Interviewer: The target is a DUF4258 domain-containing protein from Anaerovibrio: MDIEHIKQRCRDGLIAMSLHVEKRMVDRQITRKEIVEVILQGEIIEEYPNDWPHPSCLIFGCTINGRYLHVVVAIEPLLLRLVTVYEPDPEIFPDMKHRRKE

The starting nanobody, numbered sequentially along its chain, is: QVQLVESGGGLVQAGGSLRLSCAASRRSDRISGMAWFRQAPGKEREFVAKIDFGDSSTTYGDSVKGRFTISRDKGKNTVYLQMDSLKPEDTAVYYCAARKKPNDSDDYKDFDYWGQGTQVTVSS

Folding the sequences together gives this model.
Amino acid sequence: MDIEHIKQRCRDGLIAMSLHVEKRMVDRQITRKEIVEVILQGEIIEEYPNDWPHPSCLIFGCTINGRYLHVVVAIEPLLLRLVTVYEPDPEIFPDMKHRRKE
Amino acid sequence: QVQLVESGGGLVQAGGSLRLSCAASRRSDRISGMAWFRQAPGKEREFVAKIDFGDSSTTYGDSVKGRFTISRDKGKNTVYLQMDSLKPEDTAVYYCAARKKPNDSDDYKDFDYWGQGTQVTVSS
Repeated sequence: MDIEHIKQRCRDGLIAMSLHVEKRMVDRQITRKEIVEVILQGEIIEEYPNDWPHPSCLIFGCTINGRYLHVVVAIEPLLLRLVTVYEPDPEIFPDMKHRRKE
Repeated sequence: QVQLVESGGGLVQAGGSLRLSCAASRRSDRISGMAWFRQAPGKEREFVAKIDFGDSSTTYGDSVKGRFTISRDKGKNTVYLQMDSLKPEDTAVYYCAARKKPNDSDDYKDFDYWGQGTQVTVSS
């Protein structure tokens, strides 16, 4: 997957969010602005190329105010679909990027 | 490939409690979350609870909220379902499930790995 193509769709405002995902954003106190900031400054840290119906990836980045987020997007033909967003748990991601090995 | 092994099922009186556990057999596989589903005869699998490994958040089905608690051993691919205030309507085969990608979905079709199931029977 090409992070620059993902960032371009984000700049073009081509991000779809379901009502279910928007409700989870409210519960997690994460705004659309923060998601955009993270995508535009972020990097792909996991890829799911065989996801059906569309491939997806996990993007790691930091908001302007220093908040670390994980954003999962599916790459649809015309837009990005927000799958989930959360603040990574340091017990699971000690460096915010890589899963702890057991 | 991940193998999931459930345990802790059995027969219990209404109002009682059971604790289910599920362990993933392979340490190196990426798992982003685990869940419990249940299936009564003649019904589709019903979502019970999930825990997302990215942020440790939990989600519950409406019929079990306040009575069931999902938890995880810190840093392990083992989850538990504490079932309190059990009702005859909770009688089902309980399945452990896991997924690779972080996802907010409760749909059983979005889970990649499944256990064999454990029977829970709640008598009146």

Designer: All structures and binding effects here, however plausible, are computed rather than measured.

Interviewer: The first step is R30Y+S32G, in the binder's CDR1. R30 rests against target E46, close to the like-charged target R99, which S32 just brushes. What happens?

Designer: The pair is predicted to be neutral, so the starting sequence remains the working design. Y30 and G32 only graze target R99, while binder D29 gains a backbone hydrogen bond to it. Small gains and losses may cancel.

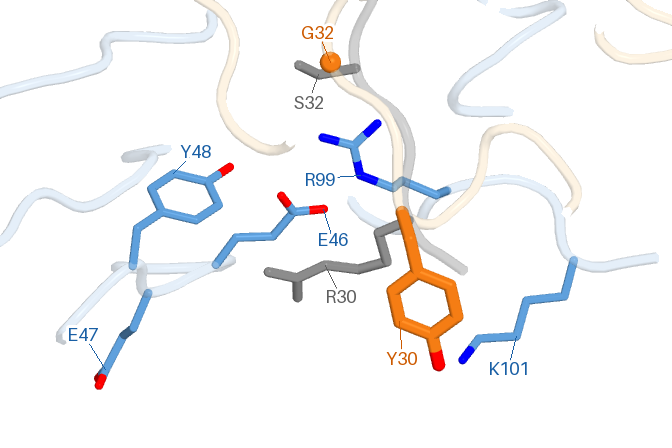
R30Y+S32G near target E46, Y48 and R99, with old side chains gray, new ones orange and target residues blue. Throughout, dashed lines are the polar contacts of just the one model drawn; the text follows the consensus of the predictions, so the two can differ.

Interviewer: What about N103D+D106I, in CDR3? N103 lies against target V83, and D106 has no lasting contact.

Designer: The modelled interaction gets stronger, and both edits are kept. D103 still meets target V83, I106 finds no steady partner, and binder R30 loses its packing against target E46. These contacts don't explain the gain, and neither edit can be credited alone.

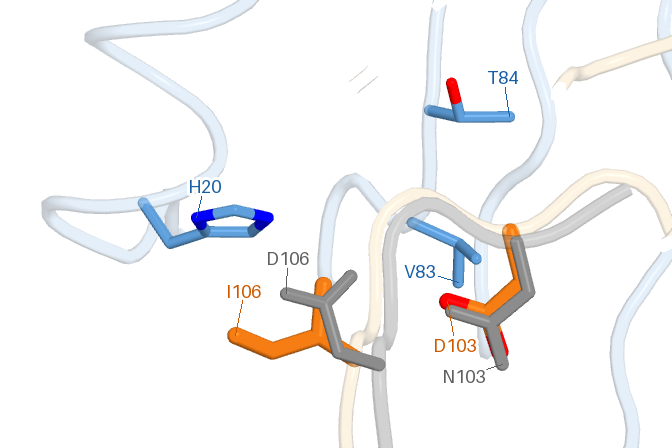
N103D+D106I beside target H20, V83 and T84.

Interviewer: In CDR2, D55 forms a salt bridge with target R28 and leans on target Y86. How does D55T fare?

Designer: It scores far below the working design, and the binder can no longer be placed reliably. Threonine has no charge to offer target R28, which suggests that this salt bridge helps anchor the loop.

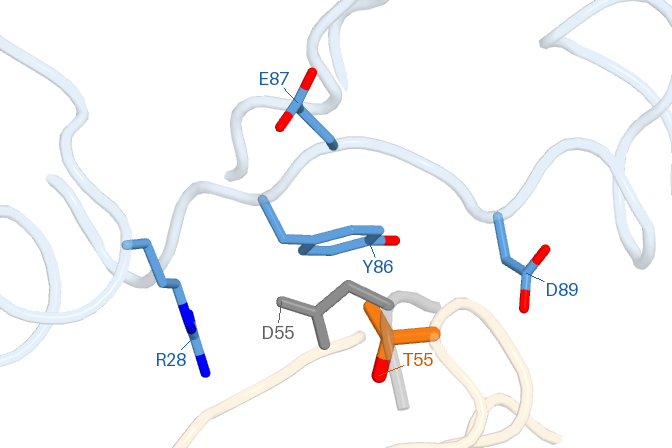
D55T with target R28, Y86 and D89.

Interviewer: Take D29P+D104I. Binder D29 skims target R99 and K101. D104, in CDR3, bridges to target R28, packs against target R24 and T84, and hydrogen-bonds to T84 and, through backbone, target H20.

Designer: The modelled interface deteriorates sharply, leaving no trustworthy binding arrangement. Isoleucine cannot replace the carboxylate's polar bonds, which is the likelier cause, though proline may also distort CDR1.

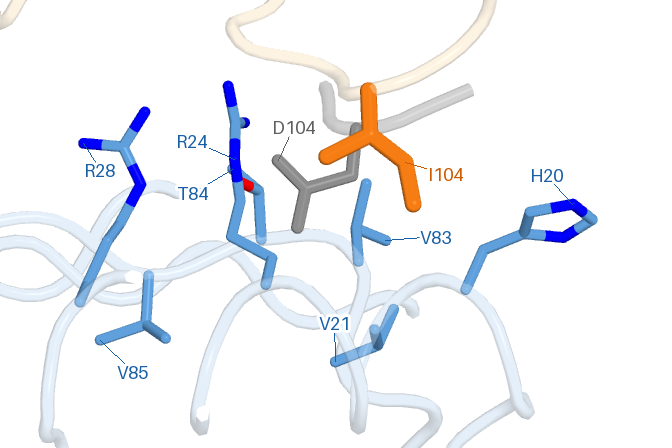
D104I among target H20, R24, R28 and T84.

Interviewer: And T59P+D103T? T59, in CDR2, lightly touches target R24, while D103 sits on target V83.

Designer: That is computed to be unfavorable. P59 has no stable contact, T103 only brushes target V83 and T84, and binder D52 loses its salt bridge to target R28. Proline may disturb the CDR2 backbone, but the two effects aren't separated.

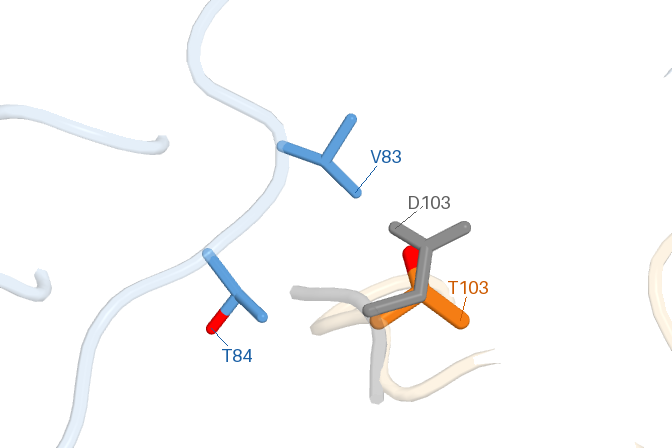
D103T next to target V83 and T84.

Interviewer: D103Y+D104Q changes neighbors, one resting on target V83, the other engaging target H20, R24, R28 and T84. What is the result?

Designer: It is predicted to be strongly deleterious, and no dependable pose emerges. Glutamine can hydrogen-bond but lacks the charge that suits the target's arginines, and tyrosine may be too bulky. Either could be responsible.

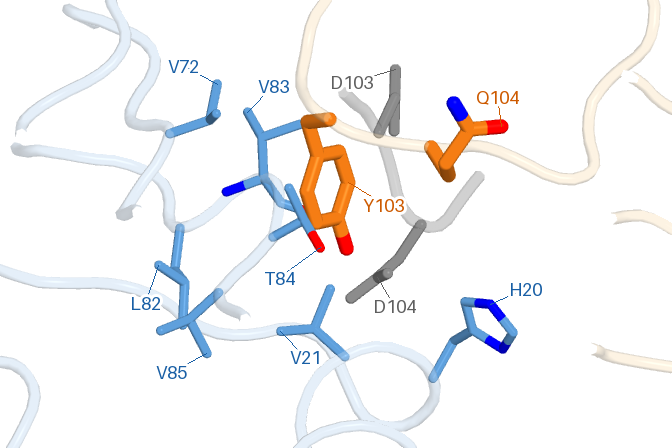
D103Y+D104Q laid onto the earlier design's pose, with target H20, V72, V83 and T84.

Interviewer: How about D29E+G54D? D29 has only glancing contact with target R99 and K101, and G54, in CDR2, shares a backbone hydrogen bond with target D89.

Designer: The modelled interface improves, and both edits enter the working design. D54 keeps the backbone bond, hydrogen-bonds to target Y86, packs against it and target F93, and forms a salt bridge with target R99. E29 has no steady contact. Binder R30 now lies against target R99, and binder K101 trades packing on target V72 for a hydrogen bond to target S56. D54 looks the likelier contributor, though this step doesn't isolate it.

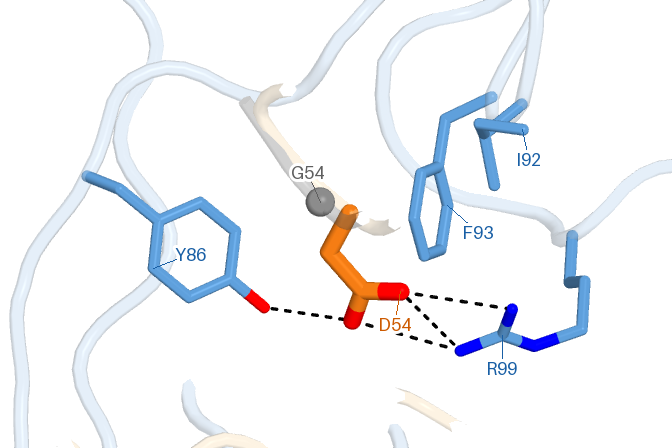
G54D with target Y86, I92, F93 and R99.

Interviewer: D104K reverses the charge facing target R24 and R28, at a residue also bonded to target H20, V83 and T84. What follows?

Designer: The modelled interaction gets weaker. The binder adopts a different pose, with K104 against target I92. Presumably the two arginines that suit aspartate repel lysine.

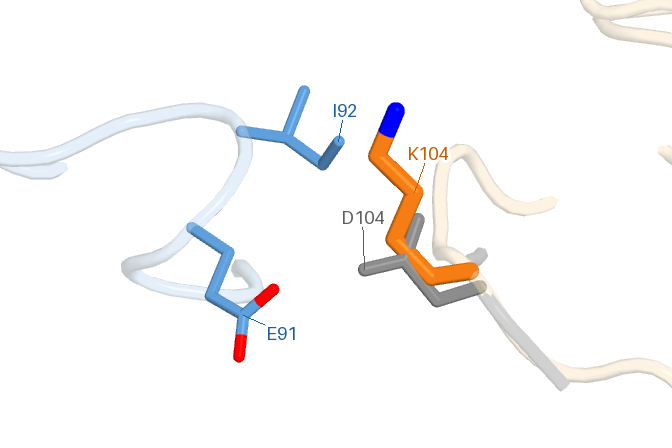
D104K near target E91 and I92, with the old binder laid onto the new pose.

Interviewer: Binder K101, in CDR3, packs against target Y48 and D51, pairs with D51's charge and hydrogen-bonds to target S56. What does K101N do?

Designer: It is computed to be highly unfavorable, and the binder's placement becomes uncertain. Asparagine is shorter and uncharged, so it probably supplies neither the reach along target Y48 nor a partner for the acid.

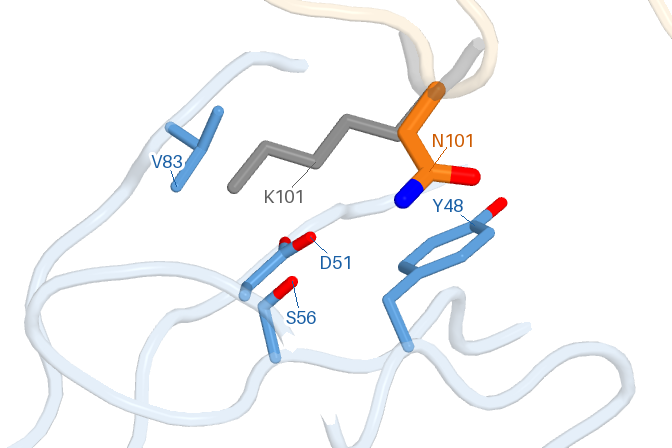
K101N laid onto the earlier design's pose, beside target Y48, D51 and S56.

Interviewer: And R30D? Binder R30 currently touches target E46 and R99, with a salt bridge to E46.

Designer: The modelled interaction gets much weaker. D30 holds no contact, and binder D54 loses its hydrogen bond to target Y86. Since tyrosine was tolerated here earlier, alongside S32G, the trouble may be placing an acid near target E46 more than losing arginine.

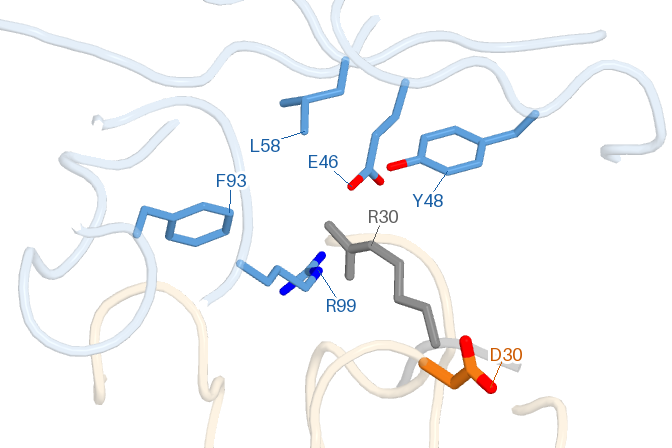
R30D with target E46, Y48, F93 and R99.

Interviewer: Consider T58E+D103L. T58, in CDR2, grazes target R24, and D103 contacts target V83.

Designer: This scores far below the working design, with no reliable pose to inspect. Glutamate near arginine and leucine near valine both sound reasonable, and the contacts don't reveal which edit does the harm.

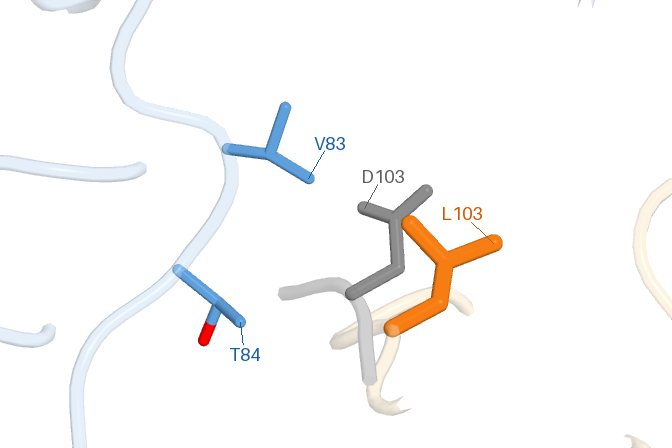
D103L beside target V83 and T84.

Interviewer: Binder T59 now hydrogen-bonds to target R24. What comes of T59E?

Designer: It is predicted to be strongly beneficial and is carried forward. E59 packs against target R24, forms a salt bridge with it and hydrogen-bonds to target H20. Binder I106 also settles against that histidine. Glutamate seems to have both the length and the charge for this basic face of the target's helix.

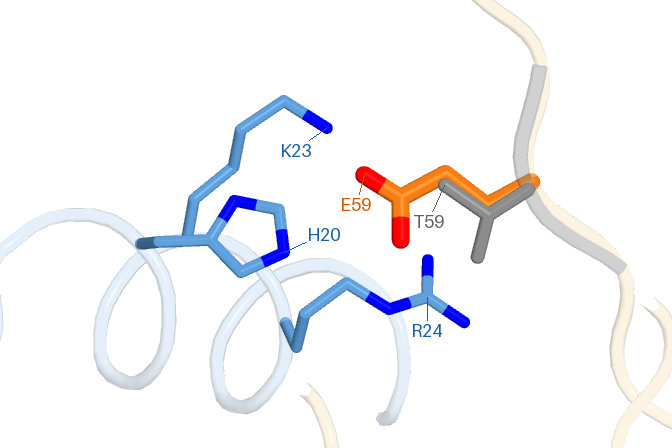
T59E facing target H20, K23 and R24.

Interviewer: What about D54W? The aspartate contacts target Y86, D89 and F93 and pairs with target R99.

Designer: The modelled interface deteriorates greatly. W54 retains only packing against target Y86. Binder R30 loses its salt bridge to target E46, binder D55 its packing on Y86, and binder S56 its hydrogen bond to target D89. Glycine and aspartate both fit here, so bulk probably compounds the lost charge.

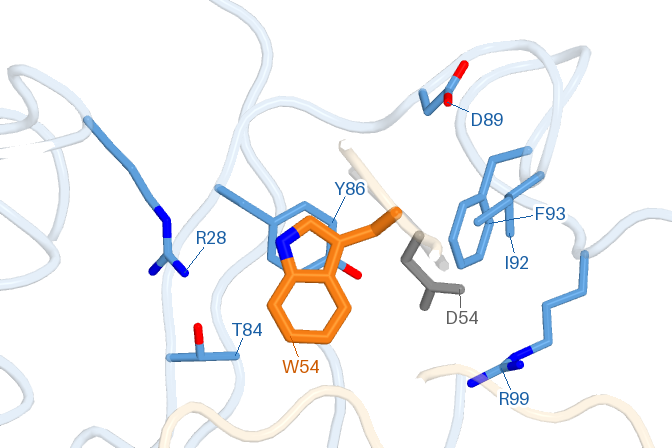
D54W among target Y86, D89, F93 and R99.

Interviewer: S56H+S57N replaces two CDR2 serines. Binder S56 hydrogen-bonds to target D89, and S57 to target R24 and R28. How does it compare?

Designer: It scores below the working design. H56 keeps the bond to target D89 and adds packing, but N57 scarcely reaches target R28, and binder D52 and D55 both lose their salt bridges to it. That loss plausibly outweighs binder P102's new contact with target Y48 and the relief of binder K50 no longer being near target R24.

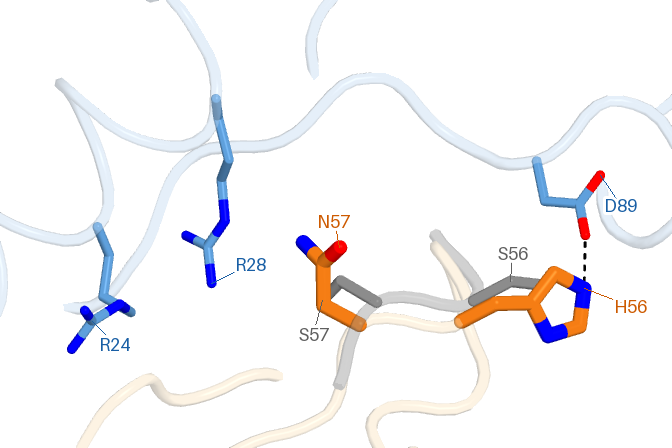
S56H+S57N with target R24, R28 and D89.

Interviewer: And K101L, at the binder lysine that meets target Y48, D51 and S56?

Designer: It is predicted to be severely deleterious. The pose shifts, and L101 merely skims target W52 and P53. Binder R30 leaves target E46 and R99 for target Y48 and D51, while binder D54 bonds to target T84. Together with K101N, this suggests the site wants a long, positive side chain.

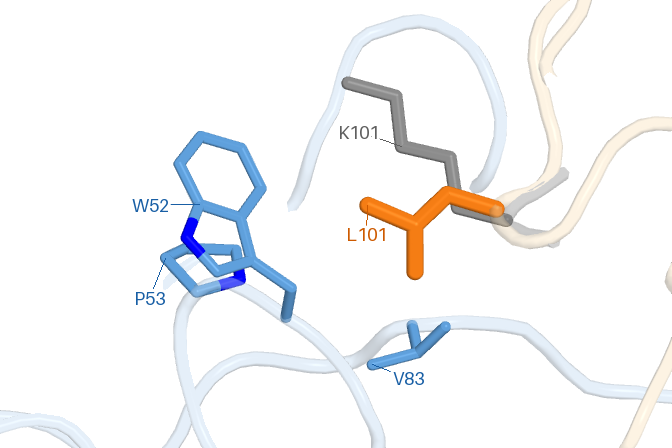
K101L near target W52, P53 and V83, with the old binder laid onto the new pose.

Interviewer: E59T+D103N restores two starting residues. E59 engages target H20 and R24, and D103 rests on target V83. What is the effect?

Designer: The modelled interaction gets far weaker. T59 makes just a hydrogen bond to target R24, while N103 still meets target V83. Given what T59E did alone, losing the glutamate probably explains much of this, and the share of D103N stays unknown.

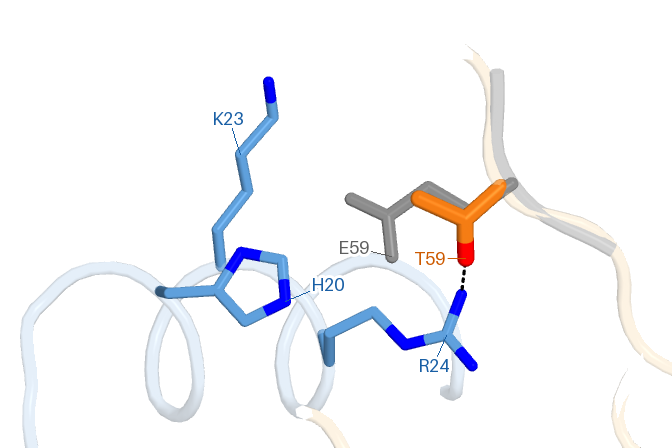
E59T beside target H20, K23 and R24.

Interviewer: How does T58I+D104F do? T58 brushes target R24, and D104 contacts target H20, R24, R28, V83 and T84.

Designer: The pair is computed to be very unfavorable, with no convincing docked arrangement. A large nonpolar ring is probably ill suited to the aspartate's polar site, in keeping with the other replacements there, although T58I may contribute.

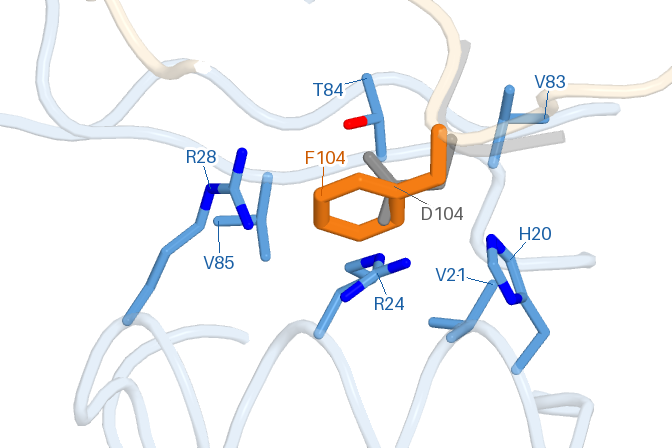
D104F among target H20, R24, R28 and T84.

Interviewer: What about S57R, at the binder serine that hydrogen-bonds to target R24 and R28?

Designer: The modelled interface deteriorates. R57 lies against target R28, positive beside positive. Binder D52 and D55 lose their salt bridges to it, and binder E59 loses its packing on target R24. The variant carrying N57 lost the same bridges, so size may matter as well as repulsion.

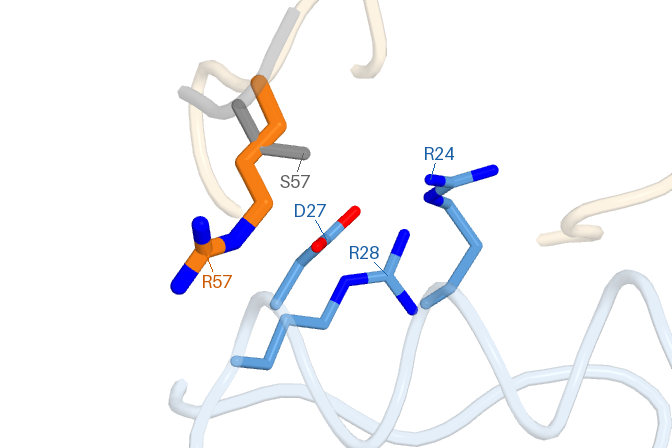
S57R with target R24, D27 and R28.

Interviewer: Which design comes out best overall?

Designer: The one carrying D29E+G54D+T59E+N103D+D106I. It scores far above the start, and its interface is predicted with confidence: QVQLVESGGGLVQAGGSLRLSCAASRRSERISGMAWFRQAPGKEREFVAKIDFDDSSTEYGDSVKGRFTISRDKGKNTVYLQMDSLKPEDTAVYYCAARKKPDDSIDYKDFDYWGQGTQVTVSS

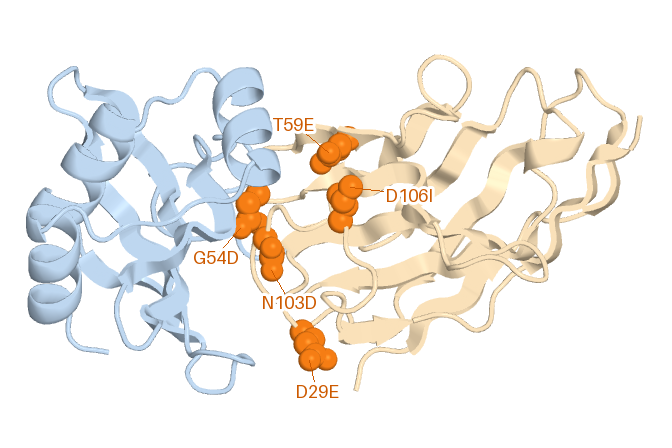
The whole final complex, with the target pale blue, the binder pale orange and side chains that differ from the start as orange spheres.

Interviewer: So what does this target want from a binder?

Designer: The predictions favor acids facing its basic helix: binder D52, D55 and D104 around target R28, and E59 reaching target R24 and H20. They also favor a compact acid at binder position 54, meeting target Y86, F93 and R99, and a small hydrogen-bonding residue at 57. Positive charge belongs opposite the target's acids, with binder K101 at target D51 and, less strictly, binder R30 at target E46. Packing comes from binder P102 on target V72 and Y86, D103 on target V83, and I106 on target H20, though their separate worth is unresolved.

On the binder, the predictions argue against positive charge at 57 or 104, an acid at 30, bulk at 54, and removing the charge at 55 or 101. Uncharged replacements at 104 also look costly, though they appear only alongside other edits.